Interviewer: The target is a bacterial peptide-methionine (R)-S-oxide reductase: MAFTGKYYEHKEKGTYICVACKADLFTSDTKFDSGTGWPSYYQPVSKTAVKSIADKSHGMSRVEVVCGKCDGHLGHVFDDGPLPTGLRYCINSASLDFKKK

The starting antibody Fv, numbered sequentially along each chain, is: VH: QVQLQQSGPRLVRPSQTLSLTCAISGDLNPNALAFESWIRQSPSRGLEWLGRTLYINVQFNDYAVSVKSRITVNPDTSRNQFTLQLNSVTPEDTALYYCARSENNVENLSLNGFEYWGQGTLVTVSS VL: QSALTQPASVSGSPGQSITISCTGTSSEFGSEGYVNWYQQHPDKAPKVLLYEVSKRASGVSSRFSGSKSGNTASLTISGLQAEDQADYHCSSYPSPSRYVFGGGTKLTVL

Predicted starting complex, target first:
């Protein structure tokens, strides 16, 4: 649910990792407040850290994001995010763990 | 080292579509996010960014306001290429066209700096 | 779409330092301050010198440095050399769809 996740307002420096396989996914440096109630990032740690899958559920065109290593569901990506990428990775806190720097 | 090689016509008639291809070769960083971009240059307007694509299994594009209604930039990952299509050209589209590529990693957020440039293609739009 | 403002030309003698300014509106620079600098020799593609105001691209001499104050970014070239004679362009990407270049500055080494 929006605004209820552990990491929505989380501000510590470190790396957000896949809760299932512990792969690195996003760094705190790329996290931003999107106002959506979900933890949001403008890019992953690398091109291969996540995979993007077209999702046409409910007649809407969305892009699902899964862990690049284990294919676990993470959330969605949108093109309404901030520079430098213009992307908003909208991620479920339940899919993440945190590795403090 | 990454190299960009451009190809495409040098003369295009008004109202037609300008199409250019940029071939990418060399030692690409497979983990970096990369923008594949088109920039043009003319004496009257200088350097002008046209747009870019970012491909992560799905394509994410951004185009300059001035050409947004006429432009398409597409990756062709099977050929290590990307293309520019600019529809409905006029003589004001006459310019030296460059393709460019920028790469990034988490510590170096430099996607908006063009590290690699093609050789340039002078396109004349004339009847 | 407005271009960023640069002086049309600057000149300096070998060994001197020169500074090229790049001025925009607050909307042209945005809050992020993503200013880049490019060097372009005659009949060549531009070459990136600096990223994000002051970060030098790979292989770029420490003689090139950058700064930004308010809506003015500056490129400084110290120890001027003959091969520095070129055109210099700044750029900014303040928001989606709005990547803008400066008008360019011709540097003459006397």
């Amino acid at each position: 649910m929006a605004f209820t996740g552990k990491y929505y307002e989380h501000k510590e420096k470190g790396t957000y990792i896949c809760v299932a396989c512990k792969a690195d996914l996003f760094t705190s440096d790329t996290k931003f407040d999107s106002g959506t109630g979900w933890p949001s990032y403008y890019q992953p740690v690398s091109k291969t850290a996540v995979k993007s899958i077209a999702d046409k559920s409910h007649g809407m065109s969305r892009v699902e994001v899964v862990c690049g290593k284990c294919d676990g569901h993470l959330g969605h990506v949108f093109d309404d995010g901030p520079l430098p990428t213009g992307l908003r990775y909208c991620i479920n806190s339940a899919s993440l763990d945190f590795k403090k720097k | 080292q990454v190299q960009l090689q451009q190809s495409g016509p040098r003369l295009v008639r008004p109202s037609q579509t300008l199409s250019l291809t940029c071939a990418i070769s060399g030692d690409l960083n497979p983990n970096a996010l990369a923008f594949e971009s088109w920039i043009r240059q003319s004496p009257s307007r200088g350097l002008e960014w046209l747009g870019r694509t970012l491909y992560i299994n799905v394509q994410f594009n951004d185009y300059a306001v001035s050409v947004k209604s006429r432009i398409t930039v597409n990756p062709d990952t099977s050929r290590n290429q990307f293309t520019l299509q600019l529809n409905s050209v006029t003589p004001e589209d006459t310019a030296l066209y460059y393709c460019a590529r920028s790469e990034n990693n988490v510590e170096n957020l430099s996607l908006n700096g063009f590290e690699y440039w093609g050789q340039g293609t002078l396109v004349t739009v004339s009847s | 779409q407005s271009a960023l403002t640069q002086p049309a030309s600057v000149s300096g003698s070998p060994g001197q330092s020169i500074t090229i300014s790049c001025t925009g509106t607050s909307s042209e620079f945005g809050s992020e301050g993503y200013v880049n600098w490019y060097q372009q020799h005659p009949d060549k593609a531009p070459k990136v010198l600096l990223y994000e105001v002051s970060k030098r691209a790979s292989g770029v001499s420490s003689r090139f440095s950058g700064s930004k104050s308010g809506n003015t970014a500056s490129l400084t070239i110290s120890g001027l050399q003959a091969e520095d004679q070129a055109d210099y362009h700044c750029s900014s990407y303040p928001s989606p769809s709005r990547y803008v270049f400066g008008g360019g500055t011709k540097l003459t080494v006397l």

Designer: All structures and binding effects here are computed predictions, not measurements.

Interviewer: What does the light-chain mutation L:Y93L do?

Designer: It is expected to help, and is kept. Leucine rests against target Leu83, as tyrosine did. On the heavy chain, H:Pro30 gains a backbone hydrogen bond to target Lys47, H:Ile56 meets target Pro44, and H:Arg52 moves its hydrogen bond from target Thr85 to Pro84. Some packing is lost, but the benefit may lie in this readjustment.

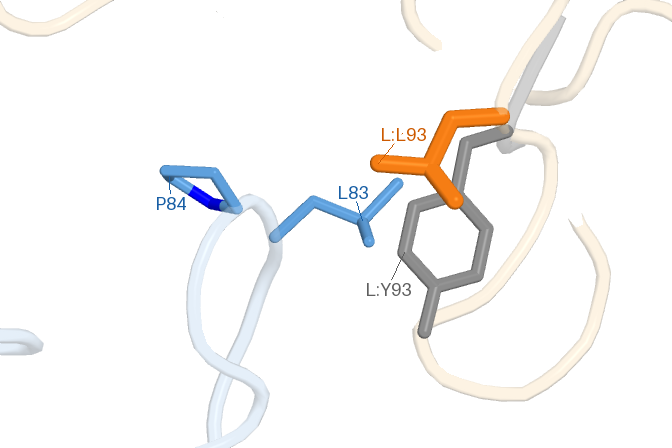
L:Y93L beside target Leu83 and Pro84, with the old side chain gray, the new one orange and target residues blue. Dashes in these pictures mark polar contacts in a single prediction; the text goes by what most predictions agree on, which may be fewer bonds.

Interviewer: What about H:R52I + L:S95M?

Designer: That pair is expected to hurt badly. Isoleucine cannot replace the arginine's hydrogen bond to the target Pro84 backbone, and methionine adds bulk where serine grazed target Leu83. No reliable binding arrangement emerges, so the cause is uncertain.

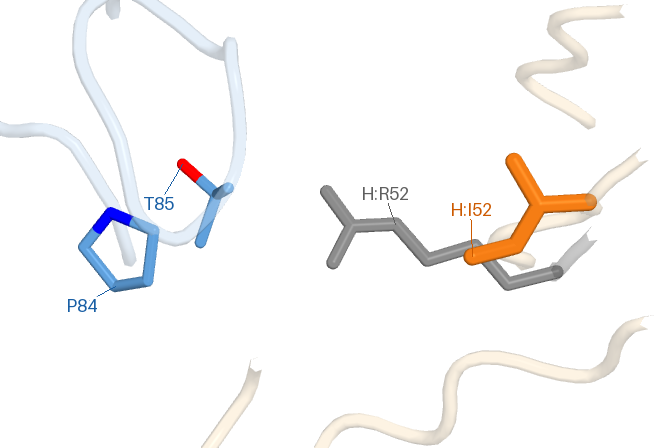
H:R52I with target Pro84 and Thr85.

Interviewer: And H:N31S, in CDR-H1?

Designer: Little change is expected, so it is not adopted. Both residues bond backbone to backbone with target Lys47, which needs no particular side chain.

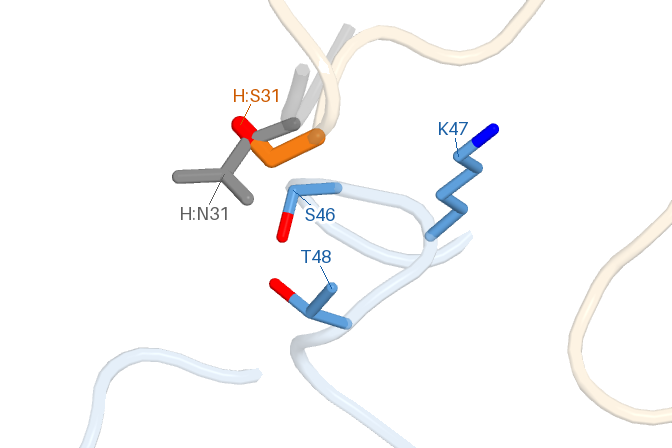
H:N31S with target Ser46, Lys47 and Thr48.

Interviewer: This round combines H:L28P + H:N31S + H:N104L + H:V106I.

Designer: Together they are expected to help, giving the best design so far. In CDR-H3, H:Leu104 trades a hydrogen bond to target Gln43 for packing against Pro84 and Thr85, a plausible home for a nonpolar side chain. H:Ile106 brushes several residues where valine sat against target Thr27. H:Pro28 makes no lasting contact, and H:Ser31 keeps the backbone bond. No single mutation can take the credit.

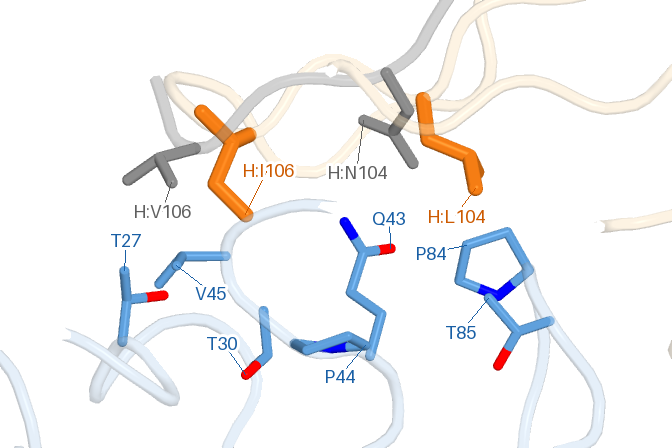
H:V106I + H:N104L with target Thr27, Thr30, Gln43, Pro44, Val45, Pro84 and Thr85.

Interviewer: How does H:R52S + H:N57L + H:L111W + L:P94I fare?

Designer: It is expected to hurt severely, and the complex cannot be modelled with confidence. H:Arg52 and H:Asn57 bonded to the target backbone at Pro84 and Ser52, respectively, while H:Leu111 lay against target Pro84 and L:Pro94 skimmed target Leu83. Lost hydrogen bonds or added bulk could be responsible.

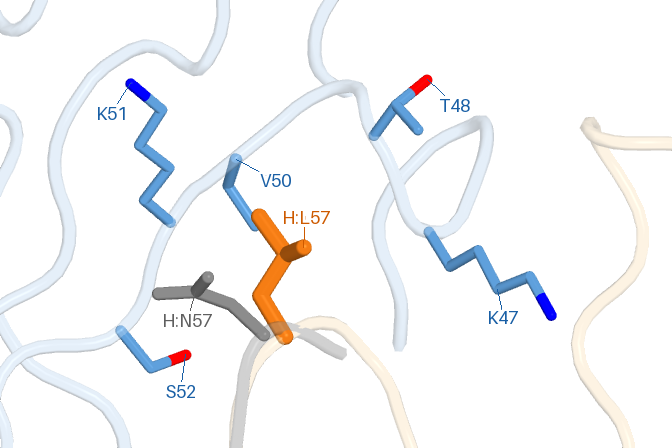
H:N57L laid onto the earlier pose, with target Lys47, Thr48, Val50, Lys51 and Ser52.

Interviewer: What happens with H:L33G?

Designer: This is expected to hurt a great deal. The CDR-H1 leucine covered target Gln43, Pro44, Ser46 and Lys47. Glycine holds none of them and the binder shifts, suggesting that the leucine is an anchor.

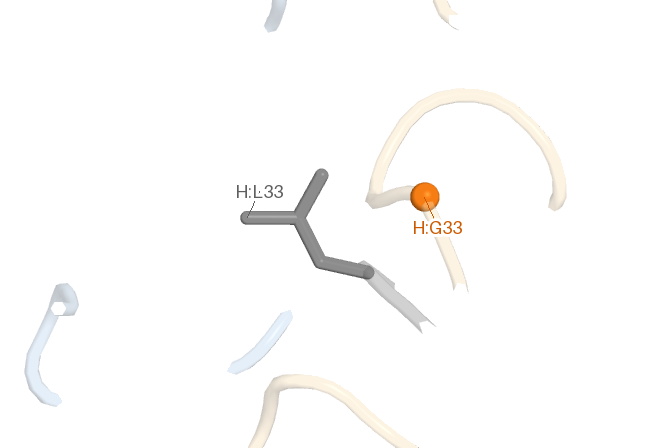
H:L33G, with the old binder laid onto the new pose.

Interviewer: And H:S31Q?

Designer: Predicted binding is about the same, so serine stays. Glutamine keeps the backbone bond to target Lys47 and adds a hydrogen bond to Thr48, which may merely replace one with water.

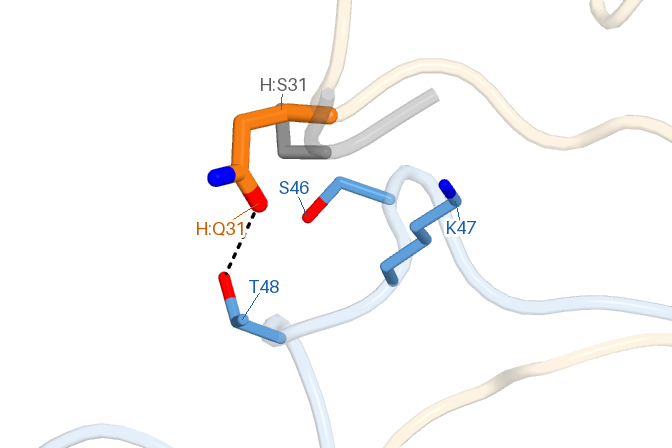
H:S31Q with target Ser46, Lys47 and Thr48.

Interviewer: What comes of H:N57L + H:I106F?

Designer: The two are expected to hurt substantially. H:Leu57 lies along target Ser52, Ile53 and Ala54 but lacks asparagine's bond to the Ser52 backbone. H:Phe106 presses on target Pro44 through Lys47, whereas isoleucine made only light contacts. The binder moves, and both CDR-H1 backbone bonds to target Lys47 disappear, so the added packing seems poor compensation.

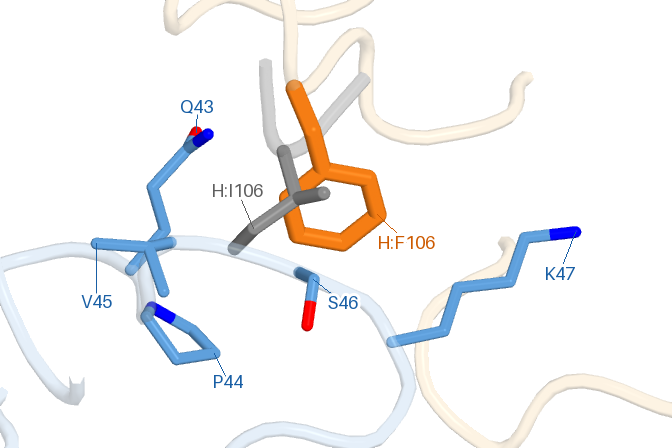
H:I106F with target Gln43 through Lys47, the old binder laid onto the new pose.

Interviewer: How about H:N57I + L:S95F?

Designer: These are also expected to hurt greatly, leaving no trustworthy pose. Isoleucine removes the amide that bonded to target Ser52, and phenylalanine puts a large ring near target Leu83. Either could be at fault.

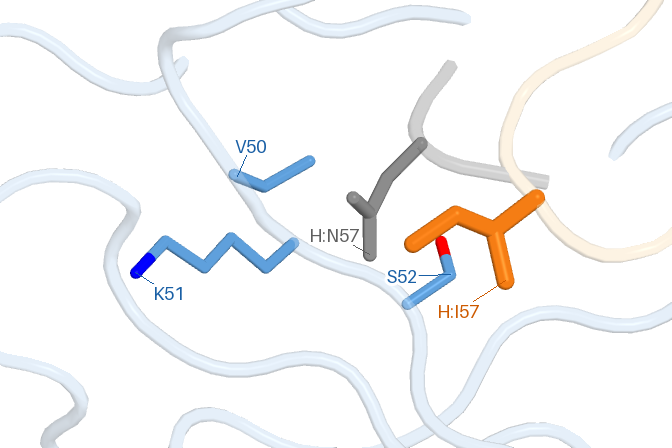
H:N57I with target Val50, Lys51 and Ser52.

Interviewer: The next round is H:S102F + L:E32Y.

Designer: It is expected to help, and both mutations carry forward. In CDR-L1, tyrosine takes over glutamate's contact with target Leu83, and an aromatic ring plausibly suits leucine better than a charge does. Position H:102 has no stable target contact before or after, though it could shape CDR-H3. H:Asn57 now bonds to the target backbone at Lys47 and Val50 instead of Ser52. H:Arg52 loses its bond to target Pro84, so that bond appears dispensable.

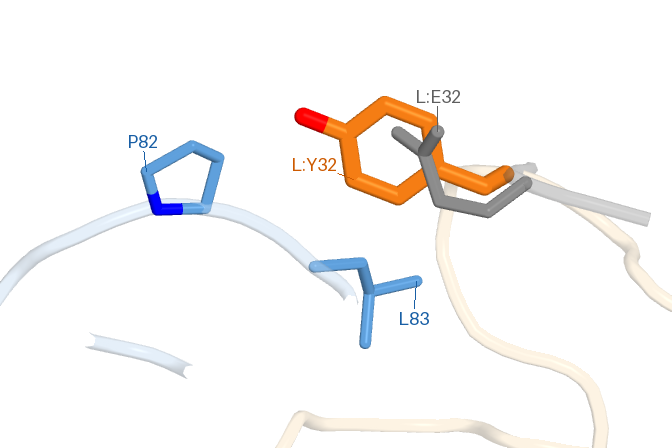
L:E32Y with target Pro82 and Leu83.

Interviewer: What does H:L33I do?

Designer: The swap is expected to hurt. Isoleucine touches the same target residues as leucine, but H:Asn57 loses its bond to target Val50. Branching nearer the backbone may alter the fit, though the contacts explain little.

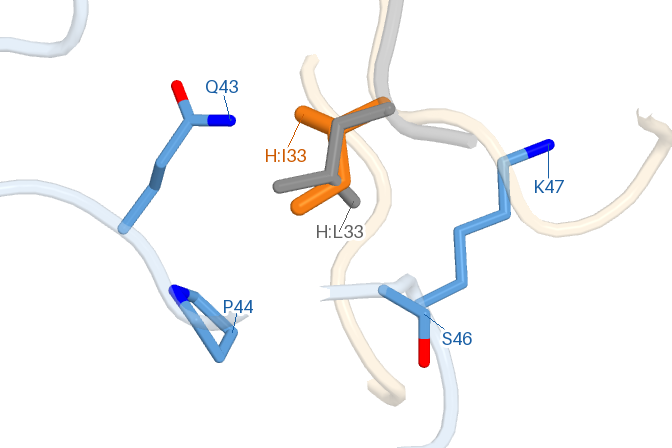
H:L33I with target Gln43, Pro44, Ser46 and Lys47.

Interviewer: And H:S31P + H:L33F + H:I56D + H:L104I?

Designer: That set is expected to hurt sharply. H:Pro31, lacking a backbone NH, loses the bond to target Lys47. H:Phe33 leaves target Ser46 and Lys47 for Thr85 and Leu87, and H:Asp56 exchanges packing on target Pro44 for a bond to Ser52. H:Ile104 still meets target Pro84 but drops a backbone bond that leucine had acquired with Gln43. The whole binder shifts, and blame cannot be divided.

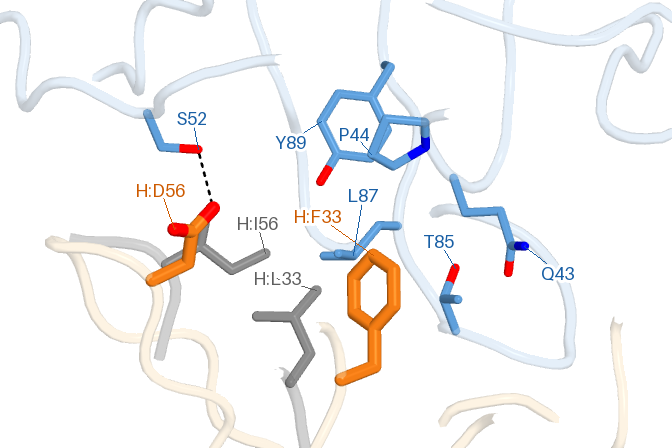
H:L33F + H:I56D with target Gln43, Pro44, Ser52, Thr85, Leu87 and Tyr89, the old binder laid onto the new pose.

Interviewer: What about H:N108G, in CDR-H3?

Designer: Glycine here is expected to help, and joins the best design so far. Asparagine had no persistent contact, whereas the glycine backbone bonds to target Asp29. H:Asn105 also gains a backbone bond to target Gln43. Glycine's flexibility probably lets the loop settle against the target.

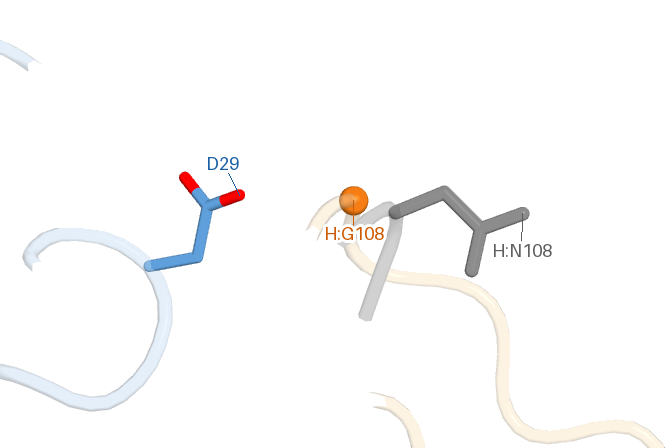
H:N108G with target Asp29.

Interviewer: How does H:S31D + H:A32V + H:L33Q + L:L93M compare?

Designer: The combination is expected to hurt. H:Asp31 contacts target Ser46 and Thr48 but gives up the backbone bond to Lys47. H:Gln33 keeps leucine's neighbours and adds a bond to the target Pro44 backbone. H:Val32 still only grazes target Lys47, and L:Met93 stays on target Leu83. The lost bond, or burying a polar amide, may outweigh the gains.

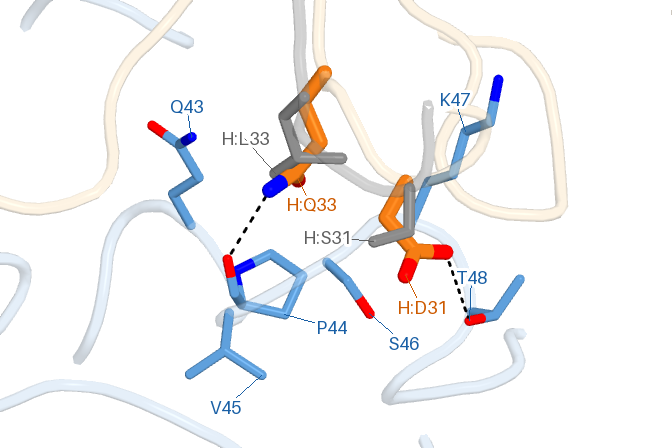
H:L33Q + H:S31D with target Gln43 through Thr48.

Interviewer: And H:F60P, in CDR-H2?

Designer: It is expected to hurt considerably. Phenylalanine lay against target Leu87, and proline makes no sustained contact. H:Asn57 also loses its hold on target Lys47 and Lys51, so proline may distort the loop as well as remove hydrophobic packing.

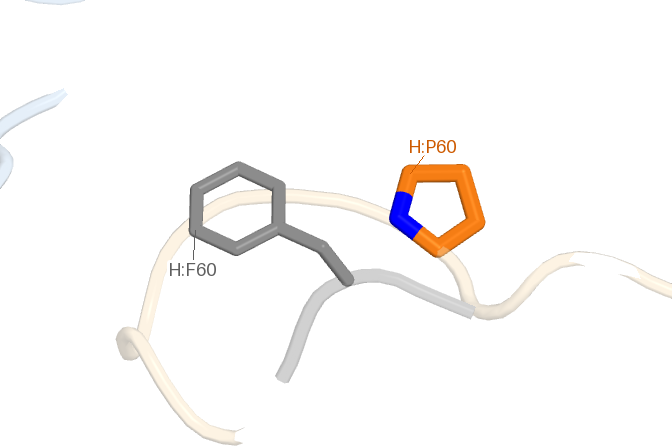
H:F60P, with the old binder laid onto the new pose.

Interviewer: What follows from H:L54M + L:P96A?

Designer: They are expected to hurt. In CDR-H2, methionine retains target Thr85 and also reaches Leu87. In CDR-L3, alanine loses proline's contacts with target Leu83, Thr85 and Gly86. That loss is the likelier cause, though neither mutation appears alone.

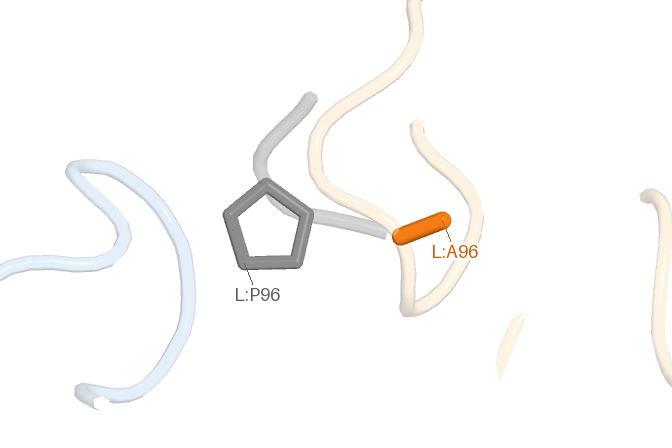
L:P96A, with the old binder laid onto the new pose.

Interviewer: Which design is best overall?

Designer: The one carrying H:L28P + H:N31S + H:S102F + H:N104L + H:V106I + H:N108G + L:E32Y + L:Y93L. It is predicted to bind far better than the start, with a confidently modelled interface: VH: QVQLQQSGPRLVRPSQTLSLTCAISGDPNPSALAFESWIRQSPSRGLEWLGRTLYINVQFNDYAVSVKSRITVNPDTSRNQFTLQLNSVTPEDTALYYCARFELNIEGLSLNGFEYWGQGTLVTVSS VL: QSALTQPASVSGSPGQSITISCTGTSSEFGSYGYVNWYQQHPDKAPKVLLYEVSKRASGVSSRFSGSKSGNTASLTISGLQAEDQADYHCSSLPSPSRYVFGGGTKLTVL

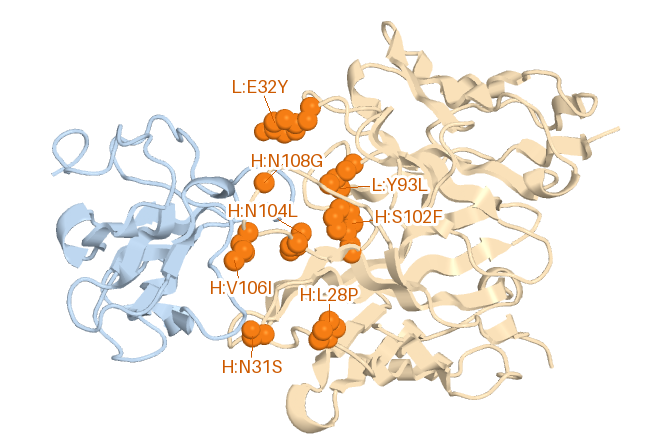
The final complex, with the target pale blue, the binder pale orange and side chains that differ from the start as orange spheres.

Interviewer: What does this target want from a binder?

Designer: The predictions favor nonpolar and aromatic side chains around the target loop from Leu83 to Leu87. L:Tyr32, L:Leu93 and L:Pro96 meet its Leu83, H:Phe35, H:Leu104 and H:Leu111 cover its Pro84, and H:Phe60 holds its Leu87.

On the target loop from Gln43 to Lys47, they favor leucine at H:33 over glycine or even isoleucine, with backbone bonds to target Lys47 from H:Pro30, H:Ser31 and H:Asn57. Position H:31 accepts asparagine, serine or glutamine, and glycine at H:108 lets the backbone reach target Asp29.

They argue against stripping the side chain from H:Leu33 or putting proline at H:60. Hydrophobic replacements for H:Asn57, substitutions of H:Arg52 and bulk at L:95 also look risky, although they appear only in combinations. Extra contacts seem to offer little when they cost the backbone bonds to target Lys47.